Minibinder variants against a Fusarium H-type lectin domain

The target was an H-type lectin domain-containing protein from Fusarium: MEVNAKTYSQGHFEGTVWDTKHGSIGEVEAGKGVITRYADGRPTRFTFKTKFDRPPRLQITPLFIDPKSASKQFWIYHLAPSGDQAVDESGFYLKCYGETGLSIQSEYFATAIYTVGDD

The starting design was a helical minibinder of 94 residues: GLERQIKRLKRLLPIAKGISPLLKEAVELLIMQAKAIERGEPQEPVLQIARALLKENEEKEKKLPPEERKKSRKLRREVERELKKVEREQRKAQ

Folding the sequences together gives this model.
């Protein structure tokens, strides 16, 4: 099983998952952004550049946490506006809670493997 | 189940939106947790975050004009009651 890059640039990657028997069997995207605690309570939206055909699996990695905030409890969590999915084919929502104005630089990995038979 | 509780919580959303983003988010988290309990998948920190939002709201409501402060306190107390109900439902499901 191989990953064929479609796009590579600093801080961003898009690729396809390829299998000799089945060809393209999935997509991968890695990117980055900032999770912000907004005063009005709205979530941060991350939008995929890849056209996933289903909600991908996500892994979120915080990169920078202000040291002053690191001495206090904070959370990162999925919370979408009412009626929306936290993760869908086009992107995902994240919120953070902690001190007012908290910002967390983060990376994400999004992976969708399309089942081609159960192998 | 939790369908009646989720319905009550959803009715609080428009009221909370007009009063405090902190109360609105606490209600949203309670809805999310109630739905997760129905799926057998409660998320451990959700009630902790909701409690933290309510505590922050209580501190900020002291700075509001008296009429707005009364509305915020009334709603906060109702959201606190709903939080306890979600907490009880979580314990029942365990």
């Amino acid at each position: 099983m191989e990953v064929n890059a479609k796009t590579y640039s600093q801080g961003h990657f898009e690729g396809t998952v390829w299998d000799t028997k089945h060809g393209s069997i999935g997509e991968v995207e890695a990117g980055k952004g900032v999770i912000t605690r907004y005063a009005d309570g709205r979530p941060t939206r991350f939008t995929f550049k890849t056209k996933f055909d289903r909600p991908p699996r996500l892994q979120i990695t915080p990169l920078f946490i202000d040291p002053k905030s690191a001495s206090k409890q904070f959370w990162i969590y999925h919370l979408a506006p009412s009626g929306d999915q936290a993760v869908d084919e086009s992107g995902f929502y994240l919120k953070c809670y902690g001190e007012t104005g908290l910002s967390i630089q983060s990376e994400y990995f999004a992976t969708a493997i399309y089942t081609v038979g159960d192998d | 189940g939790l369908e009646r509780q989720i319905k009550r919580l959803k009715r609080l959303l428009p009221i909370a939106k007009g009063i405090s983003p902190l109360l609105k988010e606490a209600v949203e988290l309670l809805i999310m947790q109630a739905k997760a309990i129905e799926r057998g998948e409660p998320q451990e920190p959700v009630l902790q975050i909701a409690r933290a939002l309510l505590k922050e709201n209580e501190e900020k409501e002291k700075k509001l004009p008296p009429e707005e402060r009364k509305k915020s306190r009334k709603l906060r107390r109702e959201v606190e009651r709903e939080l306890k109900k979600v907490e009880r439902e979580q314990r029942k499901a365990q």

The site combined strands carrying Trp75, Tyr77, Lys95 and Tyr97 with loops around Arg37 to Gly41 and His78 to Asp84. The binder's second helix lay against target Tyr77, Leu79 and Lys95, while its third crossed the aromatic side chains and reached Arg37. All structures and outcomes here were computed, and none was measured. Each trial edited the best design so far, called the reference.

Trial 1. Leu53→Met changed a residue on the binder's third helix that rested against target Tyr97. The predicted binding outlook was strongly positive, and the variant became the reference. Met53 still met Tyr97, while binder Ala52 gained contact with target Trp75 and binder Glu25 lost its hydrogen bond to target Tyr77. Flexible methionine may have let this version of the helix settle more comfortably on the rings.

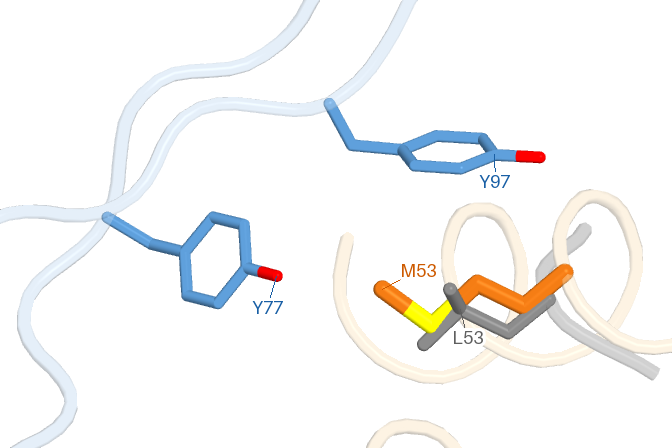
Leu53→Met near target Tyr77 and Tyr97, with the old side chain gray, the new one orange and target residues blue. Dashes in these pictures mark polar contacts in a single prediction; the text goes by what most predictions agree on, which may be fewer bonds.

Trial 2. Glu28→Gln + Met32→Val + Glu56→Leu spanned two helices. Binder Glu28 had leaned on target Leu79, Met32 had grazed His78 and Leu79, and Glu56 had formed a salt bridge with Arg37 and a hydrogen bond with Tyr97. With these edits, the binder was expected to bind far worse. No reliable pose emerged. Leucine can make neither of Glu56's polar bonds, a plausible cause, though the other edits may have contributed.

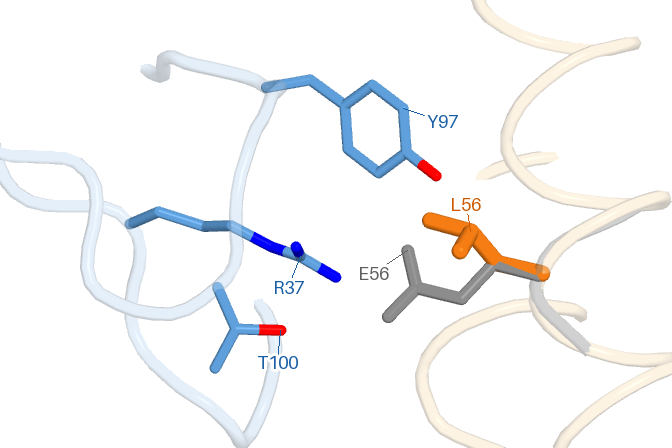
Glu56→Leu laid onto the reference pose, with target Arg37, Tyr97 and Thr100.

Trial 3. Ala52→Met + Glu56→Met replaced the same glutamate along with an alanine that sat against target Trp75 and Tyr97, its backbone hydrogen-bonded to the latter. According to the prediction, the variant bound far worse than the reference. Its placement on the target was uncertain. Crowding at position 52, loss of the polar bonds at 56, or both could account for this.

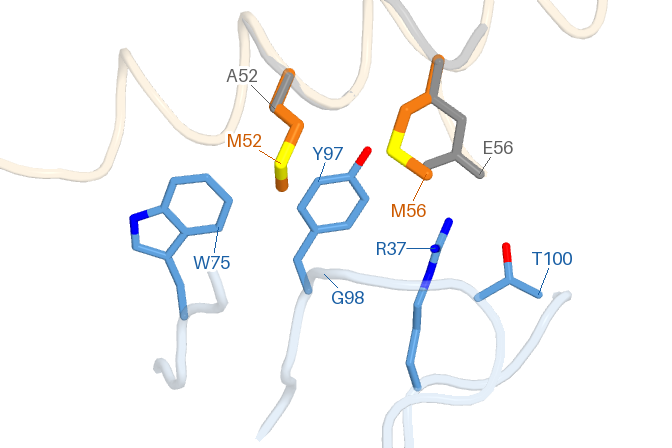
Ala52→Met + Glu56→Met laid onto the reference pose, near target Arg37, Trp75 and Tyr97.

Trial 4. Pro45→Ser + Met53→Leu altered a proline that brushed target Trp75 and the methionine on target Tyr97. The variant lost predicted affinity and was set aside. Both new residues kept those contacts, and binder Glu25 regained its hydrogen bond to target Tyr77. Undoing the first trial's edit probably explained the loss, although serine's share was not isolated.

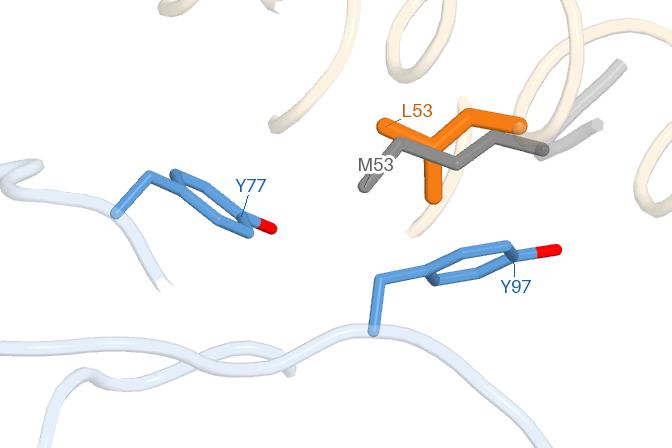
Met53→Leu beside target Tyr77 and Tyr97.

Trial 5. Glu25→Asp + Glu28→Asp shortened two acids on the binder's second helix. Glu25 had touched target Gly41 and paired with Lys95, while Glu28 had touched target Leu79. In silico, the edits lowered affinity. The salt bridge and the Leu79 contact survived, but the Gly41 contact did not. Since the charges were unchanged, reach seemed to matter at one or both positions.

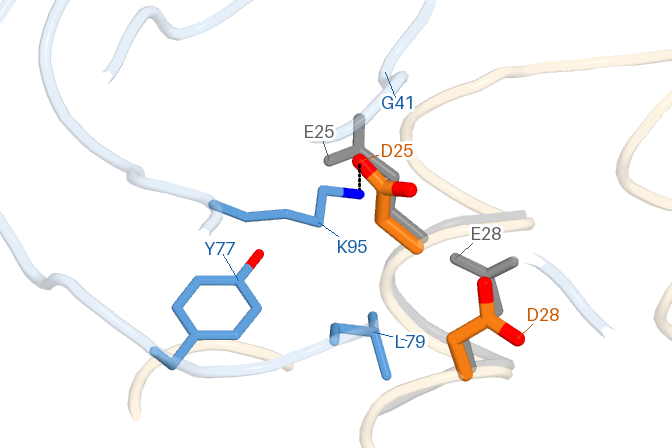
Glu25→Asp + Glu28→Asp with target Gly41, Tyr77, Leu79 and Lys95.

Trial 6. Pro45→Glu, at the binder proline that skimmed target Trp75, was evaluated for its effect on binding, and the computed call was unfavorable. Glu45 made fuller contact with the tryptophan, so the contacts did not explain the decline.

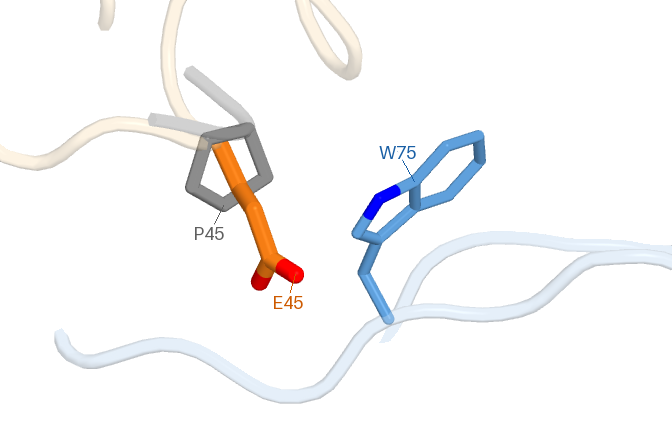
Pro45→Glu beside target Trp75.

Trial 7. Met32→Ala + Gln43→Asp + Met53→Val changed one methionine that grazed target His78 and Leu79, a loop glutamine with no lasting target contact, and the methionine on target Tyr97. The modelled binding outlook was positive, and all three edits entered the reference. Val53 stayed on Tyr97, Ala32 lightly touched target Leu79 and Gly83, and Asp43 had no regular partner. Binder Leu13 now reached target Ser82, and Glu25 again hydrogen-bonded to target Tyr77. The smaller side chains may together have allowed a closer fit.

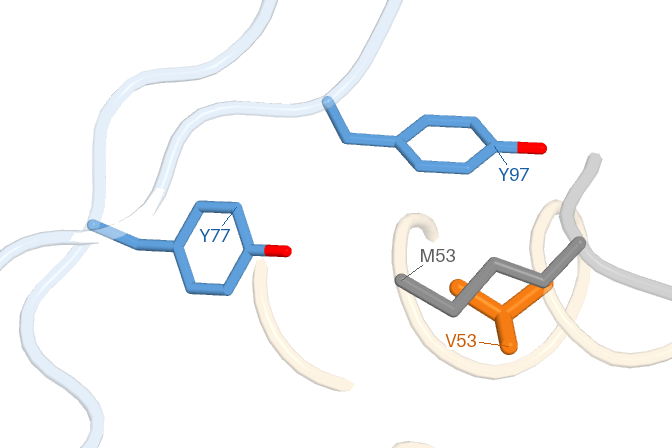
Met53→Val beside target Tyr77 and Tyr97.

Trial 8. Val53→Met returned methionine to the binder position facing target Tyr97. With this edit, the binder was predicted to bind far worse. Met53 kept the tyrosine contact, but binder Leu13 and Glu28 both lost hold of target Ser82. Valine therefore mattered alongside Ala32 and Asp43, even though methionine had earlier beaten leucine. Its compact shape perhaps let the binder meet Tyr97 and the Ser82 loop at once.

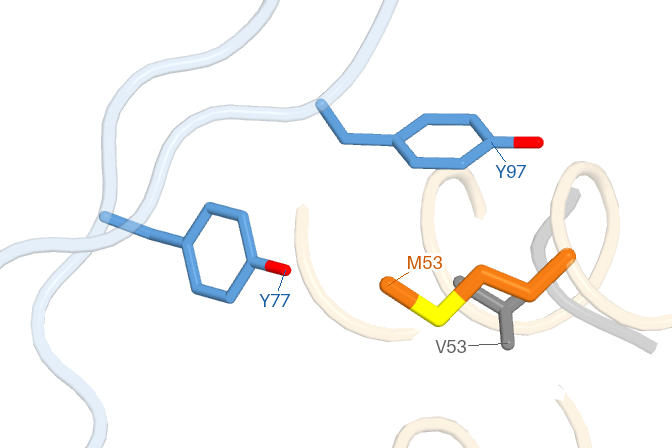
Val53→Met beside target Tyr77 and Tyr97.

Trial 9. Lys35→Glu reversed the charge of a second-helix residue that formed a salt bridge with target Asp84. The prediction had this variant binding far worse than the reference. Glu35 found no stable partner, and binder Leu13 and Glu28 again let go of target Ser82. Repulsion between the two acids likely pushed this part of the binder away from the loop.

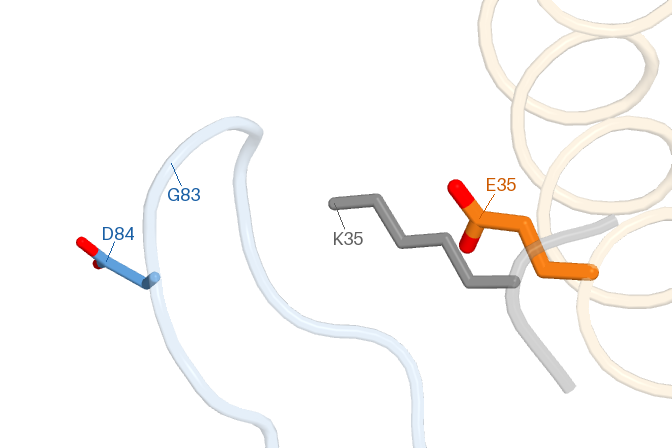
Lys35→Glu near target Gly83 and Asp84.

Trial 10. Leu13→Gln + Ile49→Val changed the first-helix leucine on target Ser82 and a third-helix isoleucine on target Trp75 and Tyr77. The variant suffered a large loss of predicted affinity. Gln13 disengaged and the pose shifted, costing contacts with target Asp40, Leu79 and Lys95. Val49 still touched the aromatic rings, including Tyr97, and binder Lys35 gained a hydrogen bond to the Ser82 backbone. Less hydrophobic bulk at either edited position could have unsettled the fit.

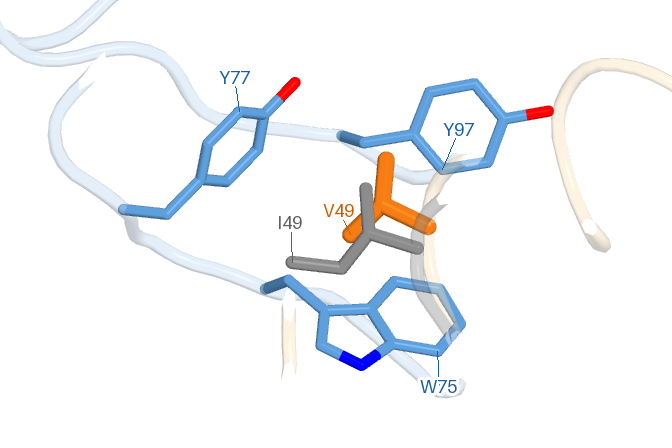
Ile49→Val among target Trp75, Tyr77 and Tyr97.

Trial 11. Pro45→Glu + Val46→Met edited neighbors on the binder's third helix. The proline had brushed target Trp75, and the valine had no consistent target contact. In silico, the pair raised affinity, and both edits were carried forward. Glu45 lay against Trp75, while Met46 just reached target His78. Pro45→Glu alone had been unfavorable in trial 6, so the difference may have come from Met46 or from the edits adopted in between.

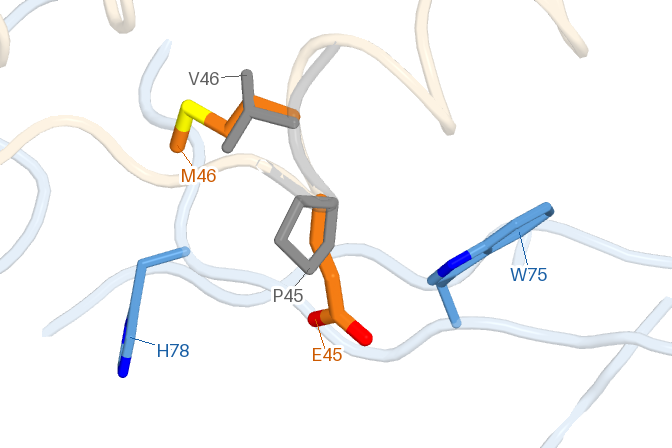
Pro45→Glu + Val46→Met with target Trp75 and His78.

Trial 12. Leu22→Phe enlarged a second-helix residue in glancing contact with target Arg37. Its effect on binding was computed, and the call was strongly unfavorable. Phe22 also only skimmed Arg37, but the arginine traded its salt bridge with binder Glu56 for one with Glu25, and binder Glu45 left target Trp75. The bulky ring may have redirected the arginine while adding little packing of its own.

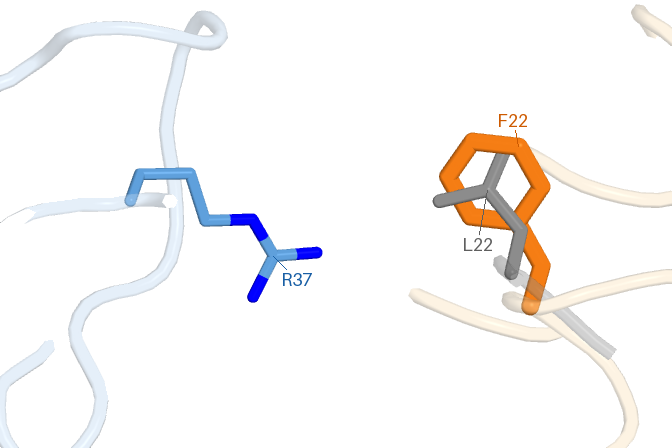
Leu22→Phe beside target Arg37.

Trial 13. Ile49→Val + Ala52→Gly trimmed two binder residues that both touched target Trp75 and Tyr97, with Ile49 also meeting Tyr77. The predicted binding outlook was strongly negative, and the binder could not be placed with confidence. Each edit removed a carbon from the aromatic interface, and glycine may also have loosened the helix.

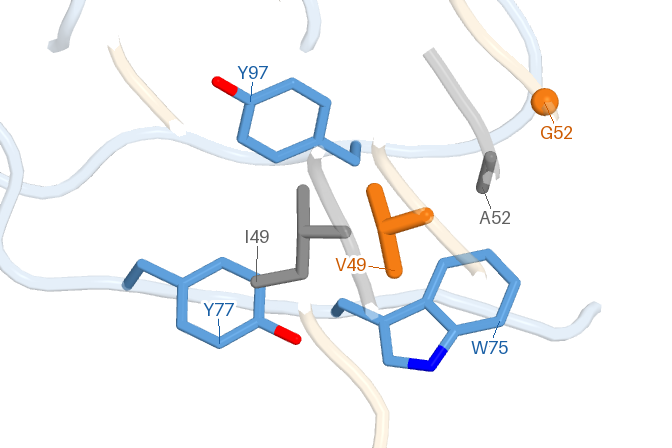
Ile49→Val + Ala52→Gly with target Trp75, Tyr77 and Tyr97.

Trial 14. Pro21→Gly + Ala32→Gly changed the second helix where Pro21 rested on target Asp40 and Ala32 grazed target Leu79 and Gly83. With both glycines in place, the binder was expected to bind far worse. Gly21 kept only faint contact with Asp40, and Gly32 had no lasting partner. Lost packing and a more flexible helix were both plausible causes.

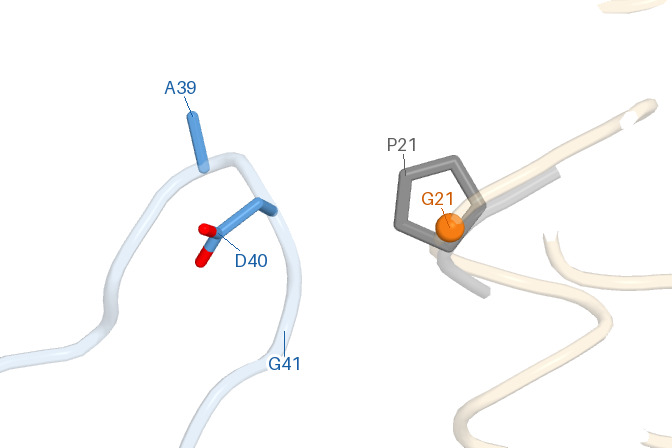
Pro21→Gly near target Ala39, Asp40 and Gly41.

Trial 15. Glu28→Lys + Pro42→Leu replaced a glutamate that lay along target Leu79, Pro81 and Ser82 and hydrogen-bonded to the Ser82 backbone, plus a loop proline with no regular target contact. According to the prediction, the variant bound far worse than the reference. It had no dependable pose. Lysine cannot accept a hydrogen bond as glutamate does, and removing the proline might also have disturbed the binder's loop.

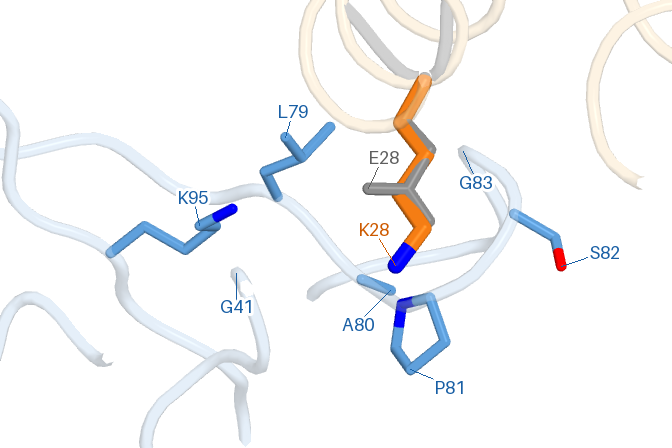
Glu28→Lys laid onto the reference pose, with target Leu79, Pro81 and Ser82.

Trial 16. Glu28→Asp + Glu45→Ile changed the binder glutamates on the target's Ser82 loop and Trp75, respectively. The variant's modelled affinity fell sharply, and no convincing bound arrangement emerged. Aspartate may have been too short to reach the Ser82 backbone, but its effect could not be separated from that of Ile45.

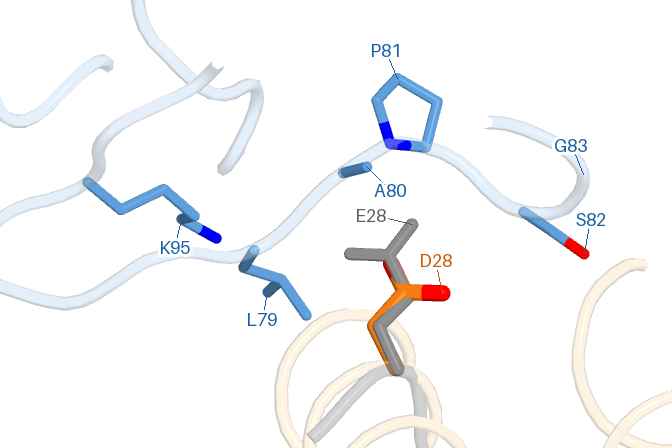
Glu28→Asp near target Leu79, Pro81 and Ser82.

Trial 17. Leu29→Trp + Gln48→Lys + Ile49→Tyr edited a leucine on target Tyr77 and Leu79, a glutamine that skimmed Trp75, and the isoleucine on Trp75, Tyr77 and Tyr97. In silico, the edits greatly lowered affinity. The pose was too uncertain to assign contacts. Two large rings probably overfilled a region where aliphatic side chains already fitted, though Lys48 may have played a part.

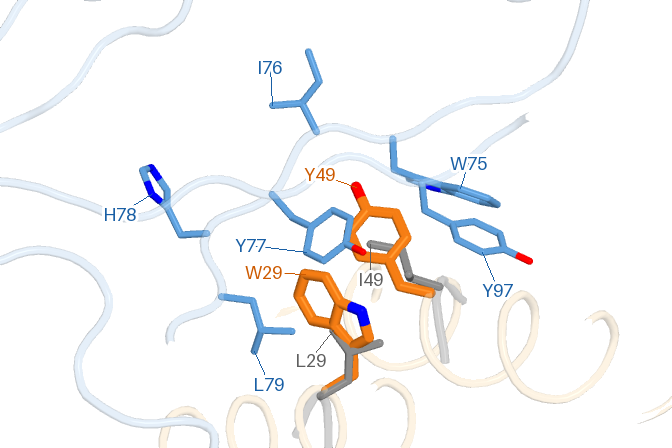
Leu29→Trp + Ile49→Tyr laid onto the reference pose, with target Trp75, Tyr77, Leu79 and Tyr97.

The best design was the reference from trial 11, predicted to bind far better than the start and modelled with a confident interface. It differed from the start by Met32→Ala + Gln43→Asp + Pro45→Glu + Val46→Met + Leu53→Val.

Its sequence was: GLERQIKRLKRLLPIAKGISPLLKEAVELLIAQAKAIERGEPDEEMLQIARAVLKENEEKEKKLPPEERKKSRKLRREVERELKKVEREQRKAQ

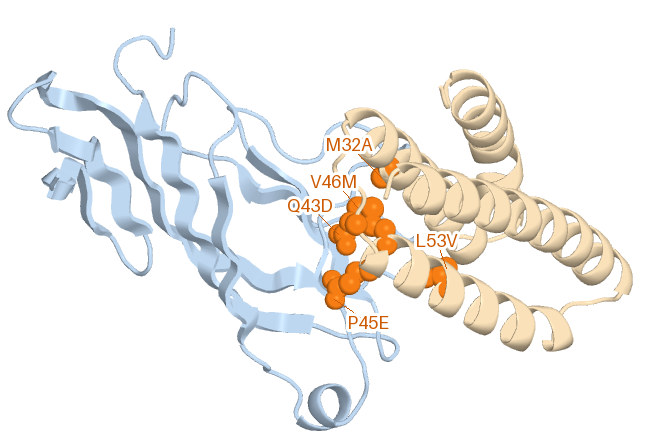
The whole final complex, with the target pale blue, the binder pale orange and side chains that differ from the start as orange spheres.

Against this target, the predictions favored modest aliphatic side chains over the patch formed by Trp75, Tyr77, Leu79 and Tyr97. Binder Leu29, Ile49, Ala52 and Val53 filled that role, with valine much preferred to methionine when Ala32 and Asp43 were present. At the edge of the patch, binder Glu45 was favored together with Met46.

Around this center, the predictions favored complementary charges with enough reach: binder Glu25 for target Lys95, Glu56 for target Arg37, and Lys35 for target Asp84. They also favored a hold on the target's Ser82 loop through binder Glu28 and Leu13, and Pro21 resting on target Asp40. They argued against an acid at binder position 35 and phenylalanine at 22. Less directly, because those edits came in groups, they argued against shortening or replacing the glutamates at 25, 28 and 56, putting glycine in the contact helices, enlarging Leu29, or changing the size of Ile49 and Ala52.